# Redesigning a nanobody against an ArsR family regulator

The target is an ArsR family transcriptional regulator from Desulfovibrionales.

Target sequence: MKTKPLKTRIVEVFKNGELLNARAIHEIVMYDYPSENYCCIKTIEDHLKSLKAVGILNEEGSYIDDDGKLVSTYRISEYGLDKLHKAS

Starting nanobody, numbered sequentially along the chain: QLQLVESGGGLVQAGGSLRLSCTASGRTFGMGWFRQGPGKEREFVALIFVGYDTIYYADSVKGRFTISRDNAKNTLYLQMNSLKSEDTAVYYCAALEYNEPYGGLKKYWGKGTRVTVSS

Folding the sequences together gives this model.
């Protein structure tokens, strides 16, 4: 398989310690994942929640977007950075 | 507000080459090229996210076009080789500005530069 799993790719996007939301992640990765059912905002949001639950990401804030939707923002944790460096 | 200035378009014969340039007025998170041919919707050509080791090409240009960036000059390049009539389009520079408080990216577009490939 030449394209890595989306969840794995999402963790790598956080490697520089940037604060990112689901829409930003989508802009960065969408061209490697042409299936909209696989790589859509909803799926990315679910992956972010999962990565927070296992401690790889920290949820560091939220805001209300122009459509009135709550948008959560995340940053890689110290544990997440350690896992990322060991995997590379 | 981030501003983008494209240059390098023109008339070229099939099989020829052109290099497009796009200079951004400020820092960008990512930059790329899109194009709109006659009677077509705007389509993706290439994108680069330098800090994330990520470069994308549309299948139709892969192997013929090369995207690159001079970080010191805030300038994006598109080297277009082996040009075909199907590459005739207005080429638009795009840039993504990072909005740290919101963890988001805001997209900006240039005015475009015309490329015409004649047979």
């Amino acid at each position: 398989m030449k394209t890595k799993p989306l969840k794995t790719r999402i963790v790598e996007v956080f490697k520089n310690g940037e604060l990112l939301n689901a829409r930003a992640i989508h802009e960065i990765v969408m061209y490697d994942y042409p299936s909209e059912n696989y790589c859509c905002i909803k799926t990315i949001e679910d992956h972010l929640k999962s990565l927070k639950a296992v401690g790889i990401l920290n949820e560091e804030g939220s805001y209300i977007d122009d459509d009135g939707k709550l948008v959560s923002t995340y940053r890689i944790s110290e544990y997440g950075l350690d896992k990322l460096h060991k995997a590379s | 507000q981030l501003q983008l200035v494209e240059s390098g378009g023109g008339l070229v014969q099939a099989g020829g080459s052109l290099r497009l340039s796009c200079t951004a007025s400020g820092r960008t998170f990512g930059m790329g090229w899109f194009r709109q041919g006659p009677g077509k919707e705007r389509e993706f050509v290439a994108l680069i996210f330098v800090g994330y080791d990520t470069i994308y090409y549309a299948d139709s240009v892969k192997g013929r076009f090369t995207i690159s960036r001079d970080n010191a000059k805030n300038t994006l390049y598109l080297q277009m080789n082996s040009l075909k009539s199907e590459d005739t389009a207005v080429y638009y520079c795009a840039a993504l500005e990072y909005n740290e408080p919101y963890g988001g990216l805001k997209k900006y577009w240039g005015k475009g530069t015309r490329v015409t490939v004649s047979s």

Every structure and outcome here is computed, not measured.

## Candidate 1: F49H

Q: Binder F49 rests against target I28. Does F49H improve predicted binding?

A: No, it makes it worse. Histidine still meets I28 and hydrogen-bonds to its backbone, but nearby bonds reshuffle, and those to target N16 and R9 disappear. Nonpolar I28 probably prefers phenylalanine's greasier ring.

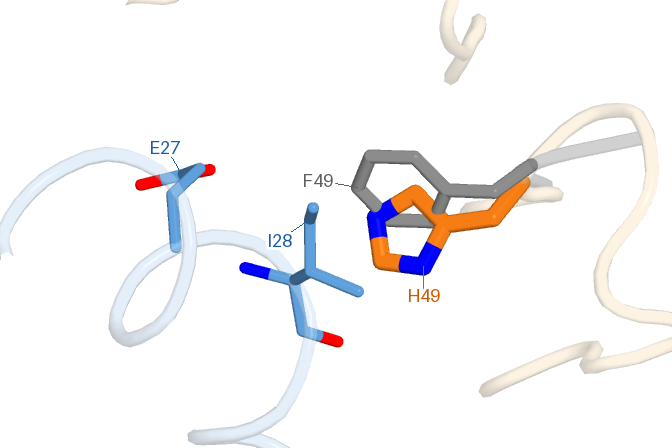
F49H beside target E27 and I28, with the old side chain gray, the new one orange and target residues blue. Each close-up shows one of several predicted models, with close polar atoms joined by dashes; a bond that most other predictions lack is treated as absent in the text.

## Candidate 2: Y98K

Q: Binder Y98, in the CDR3 loop, packs against and hydrogen-bonds to target E18 and L19. Is Y98K likely to make the binder stickier?

A: No, binding is likely unchanged. Lysine gives up L19 but forms a salt bridge with E18, apparently an even trade.

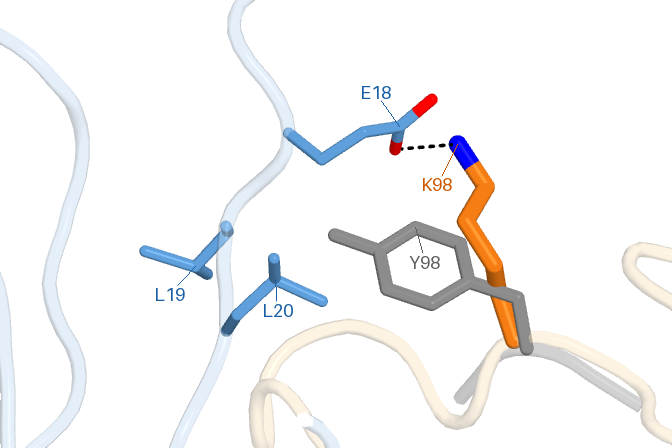
Y98K beside target E18, L19 and L20.

## Candidate 3: K107N

Q: Binder K107, late in CDR3, forms a salt bridge with target E27. Is K107N predicted to improve on the current lead?

A: No, it is a large step backward. No reliable binding pose emerges, but a short, neutral asparagine cannot replace the charge pair, which may be an anchor.

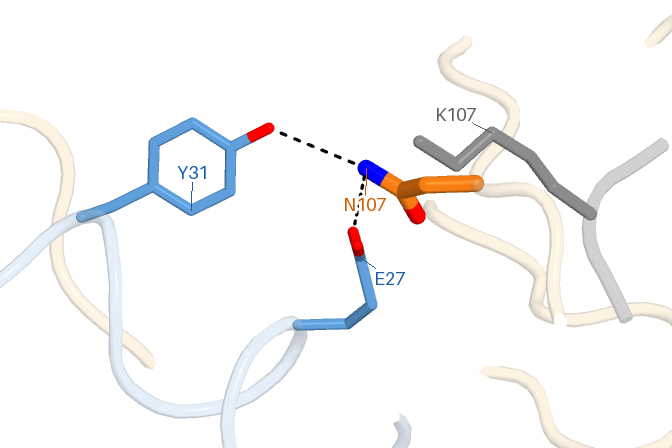
K107N beside target E27 and Y31.

## Candidate 4: G103Q

Q: Binder G103, in CDR3, shares a backbone-to-backbone hydrogen bond with target N21. Is G103Q a gain or a loss for predicted binding?

A: Seemingly neither. Glutamine finds no lasting partner, and binder Y102 lets go of target N21 and Y63. New packing may compensate: binder F29 reaches target L20 and A24, and binder F49 reaches target E27.

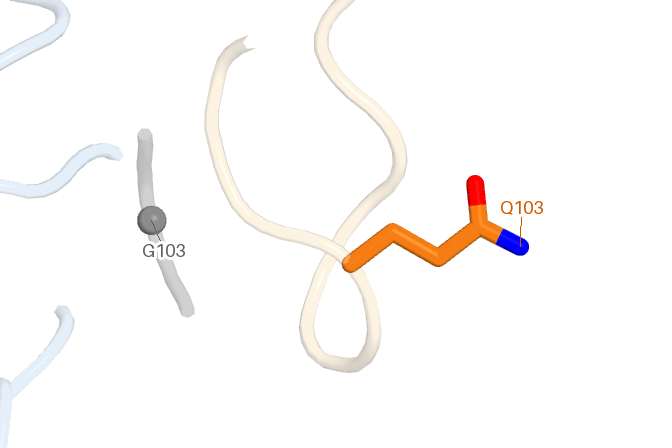
G103Q, with the old binder laid onto the new pose and no target residue close enough to draw.

## Candidate 5: G103F

Q: If G103F alone replaces that same glycine, bonded to target N21, does predicted binding stay the same?

A: No, it falls sharply, and the binder has no dependable pose. A bulky, rigid ring may not fit where the backbones approach so closely.

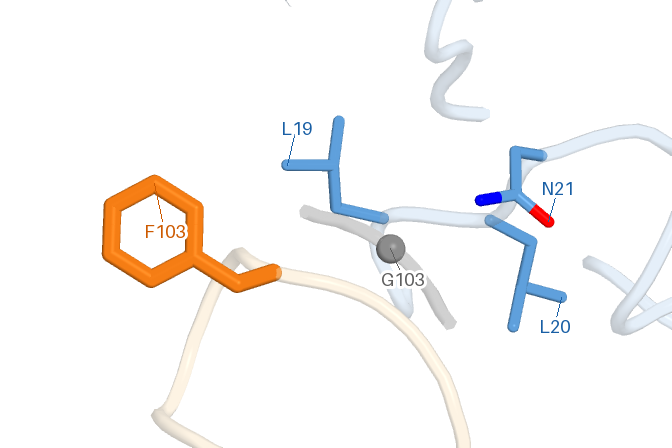
G103F laid onto the earlier design's pose, beside target L19, L20 and N21.

## Candidate 6: Y56T

Q: Binder Y56, just past CDR2, lies against target I28, Y31 and D32 and bonds to I28's backbone. Does Y56T improve modelled binding?

A: No, it is roughly neutral. Threonine loses I28 but keeps the other two and hydrogen-bonds to D32, while binder F34 meets target Y31. These gains plausibly offset the missing ring.

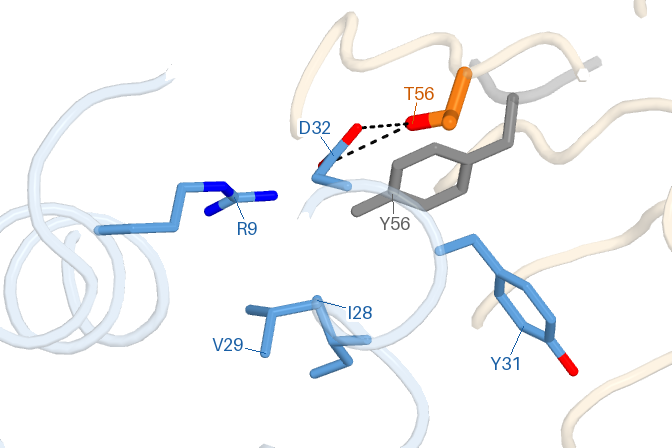
Y56T among target R9, I28, Y31 and D32.

## Candidate 7: G51R

Q: Binder G51, in CDR2, hydrogen-bonds through its backbone to target N16. Is G51R likely to make the binder stickier?

A: Yes, likely stickier, and it becomes the current lead. Arginine keeps that bond, lies along target N16 and E18, and forms a salt bridge with E18. The benefit probably comes from adding a complementary charge while preserving the backbone contact.

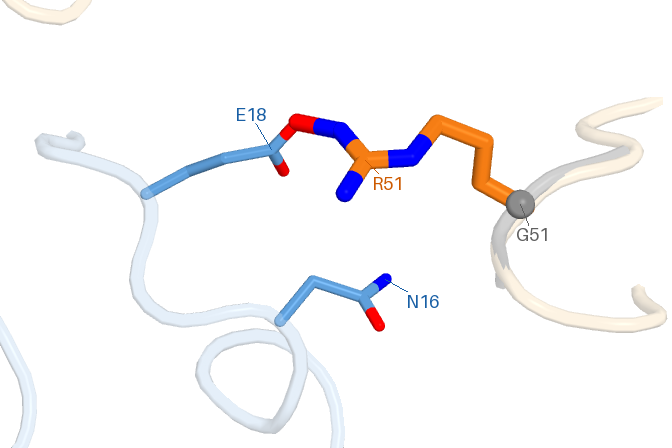
G51R beside target N16 and E18.

## Candidate 8: D53N

Q: Binder D53, in CDR2, has no consistent target partner. Is D53N predicted to improve on the current lead?

A: No, the two are roughly equal, and aspartate stays. Asparagine finds no partner either, which may be why removing the charge matters little.

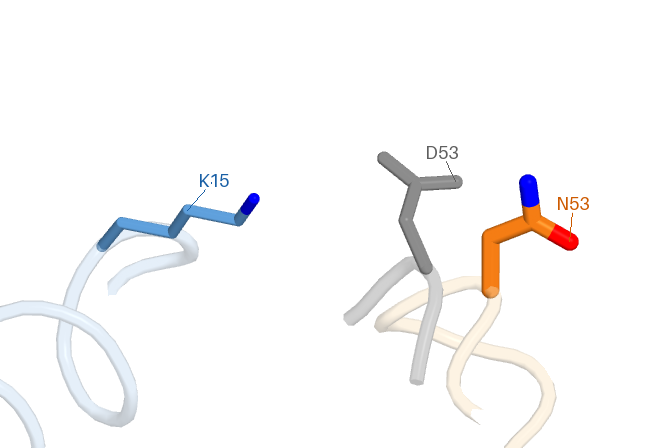
D53N near target K15.

## Candidate 9: Y56M

Q: Binder Y56 now rests on target Y31 and D32 and bonds to the backbone of target I28. Is Y56M a predicted gain or loss?

A: Seemingly a loss. Methionine touches target V29, Y31 and D32 but loses the hydrogen bond, and despite gains elsewhere, binder F29 parts from target I28. Since threonine is tolerated, a hydroxyl may matter more here than size.

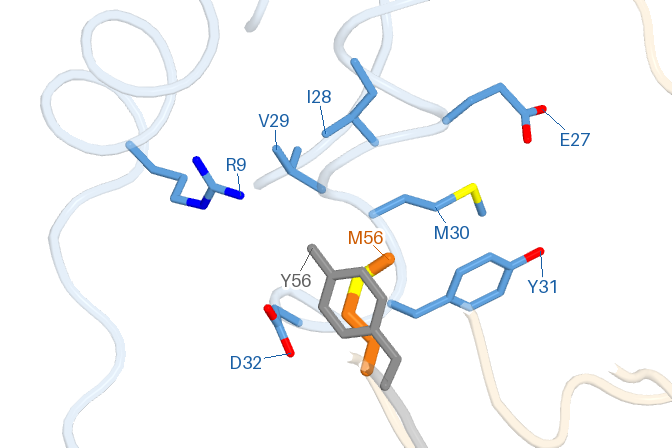
Y56M among target I28, V29, Y31 and D32.

## Candidate 10: G104S

Q: Binder G104, in CDR3, only grazes target N21 and A24. With G104S as the sole difference, does predicted binding stay the same?

A: No, it increases, and the substitution joins G51R in the current lead. Serine merely brushes those residues and target Y63. Binder Y102 gains a backbone hydrogen bond to Y63, while binder G103 loses one of its bonds to N21. Serine may act indirectly by steadying the loop.

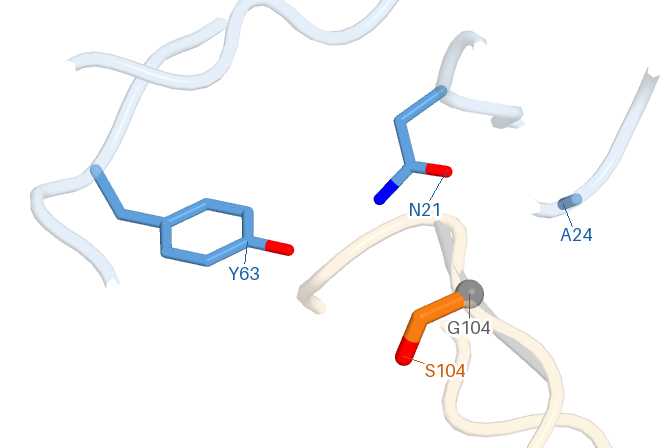
G104S near target N21, A24 and Y63.

## Candidate 11: Y52Q

Q: Binder Y52, in CDR2, sits against target V13 and I28, hydrogen-bonding to V13's backbone and to target E18. Does Y52Q improve predicted binding?

A: Yes, and it is carried forward. Glutamine keeps all these contacts except the E18 bond, and binder D53 gains a salt bridge with target K15. The slimmer side chain may let the loop settle into that pairing.

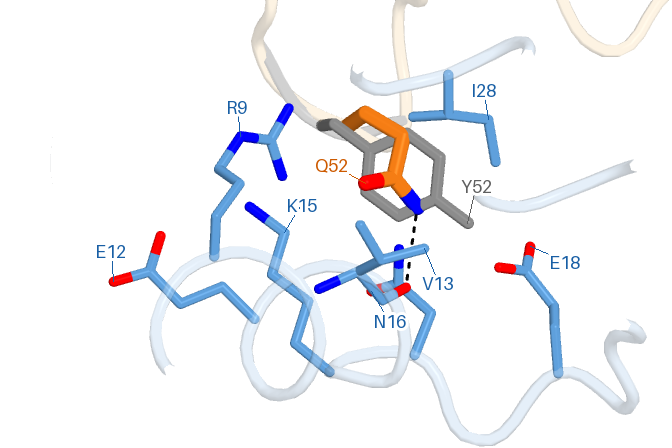
Y52Q among target V13, K15, E18 and I28.

## Candidate 12: F29K

Q: Binder F29, in CDR1, leans on target E18 and I28. Is F29K likely to make the binder stickier?

A: No, likely far less sticky. Lysine makes no sustained contact, and binder Y98 loses its bond to target L19. Removing the ring probably leaves a gap that loosens neighboring contacts.

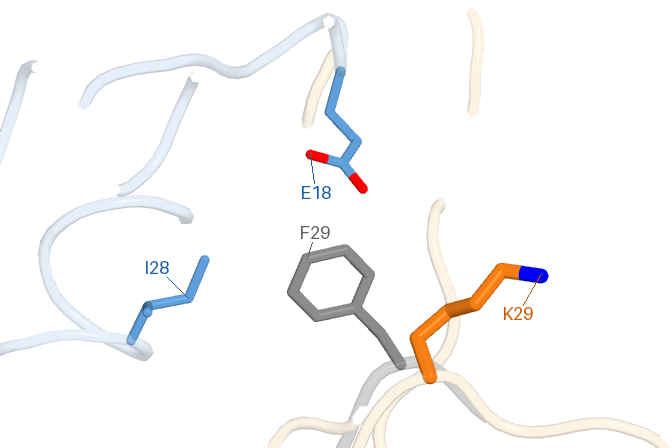
F29K near target E18 and I28.

## Candidate 13: F29R

Q: F29R replaces the same ring over target E18 and I28. Is it predicted to improve on the current lead?

A: No, it is a major setback. Arginine forms a salt bridge with E18 but abandons I28. As with lysine, charge seems a poor replacement for nonpolar packing, perhaps especially since binder R51 already pairs with E18.

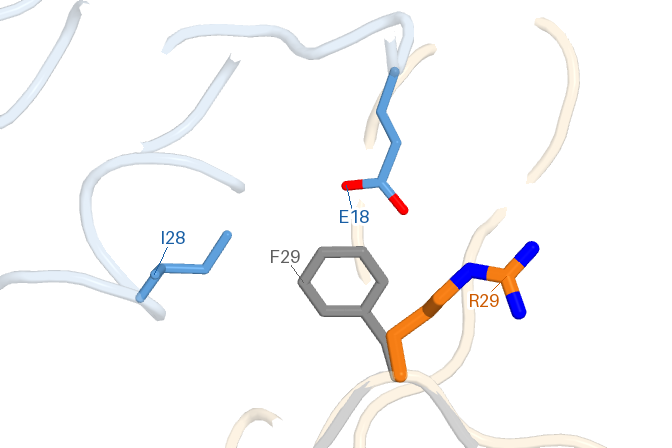
F29R near target E18 and I28.

## Candidate 14: G103I

Q: Binder G103 still bonds to the backbone of target N21. Is G103I a gain or a loss for predicted binding?

A: Seemingly a heavy loss. Isoleucine contacts target L19, L20, N21 and T73, and its backbone bonds to target Y63 instead of N21. Farther away, binder Q52 and Y56 lose bonds to target V13 and R9. The branched side chain probably shifts the whole binder, costing more than its new contacts provide.

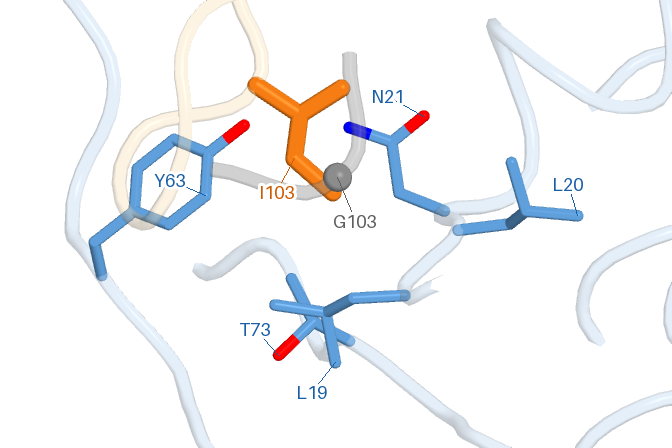
G103I among target L19, L20, N21, Y63 and T73.

## Candidate 15: S104T

Q: Binder S104 skims target N21, A24 and Y63. If S104T is the only change, does predicted binding hold steady?

A: No, it decreases. Threonine makes the same faint contacts, but binder Y102 loses its backbone bond to target N21. The extra methyl group may distort the loop.

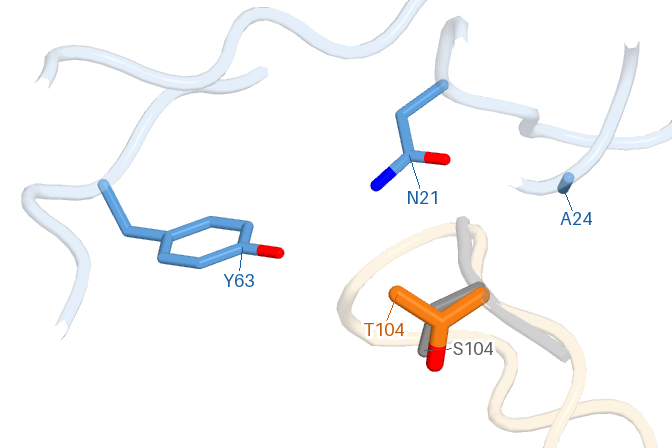
S104T near target N21, A24 and Y63.

## Candidate 16: F49H

Q: Binder F49 still rests on target I28. Does F49H improve predicted binding in the current lead?

A: No, it makes it worse again. Histidine stays against I28 and some contacts form elsewhere, but binder D53 and T54 lose their links to target K15 and R9. A loss in both backgrounds suggests a preference for the nonpolar ring.

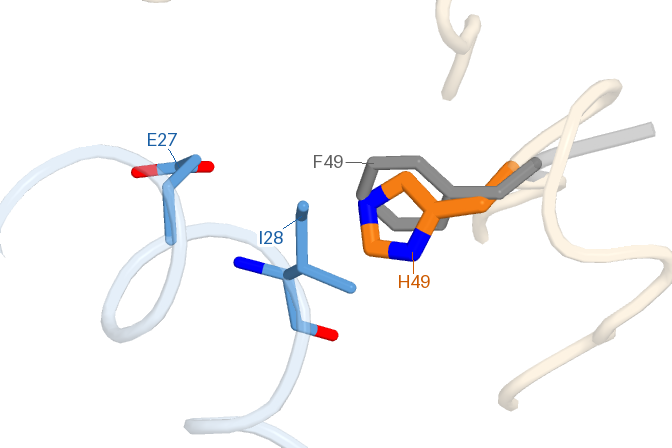
F49H beside target E27 and I28.

## What this target wants

The best design combines G51R, Y52Q and G104S. It is predicted to bind far better than the starting nanobody, with a confidently modelled interface.

Final sequence: QLQLVESGGGLVQAGGSLRLSCTASGRTFGMGWFRQGPGKEREFVALIFVRQDTIYYADSVKGRFTISRDNAKNTLYLQMNSLKSEDTAVYYCAALEYNEPYGSLKKYWGKGTRVTVSS

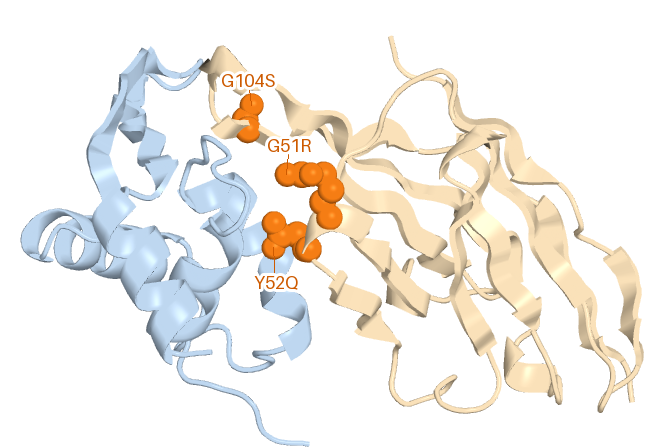
The final complex, with the target pale blue, the binder pale orange and the substituted side chains as orange spheres.

The predictions favor a nonpolar core: binder F29, F49 and L105 around target I28, and binder F44 and L47 against target Y31. Around it they favor complementary charges, with binder K107, R51 and D53 pairing with target E27, E18 and K15, respectively. On the binder, glutamine is preferred to tyrosine at 52, a hydroxyl-bearing side chain to methionine at 56, and serine to glycine or threonine at 104. Glycine at 103 suits the close approach to target N21.

The predictions argue against a positive charge at binder position 29, histidine at 49, asparagine in place of K107, and phenylalanine or isoleucine at 103, although flexible glutamine is tolerated there in the starting design.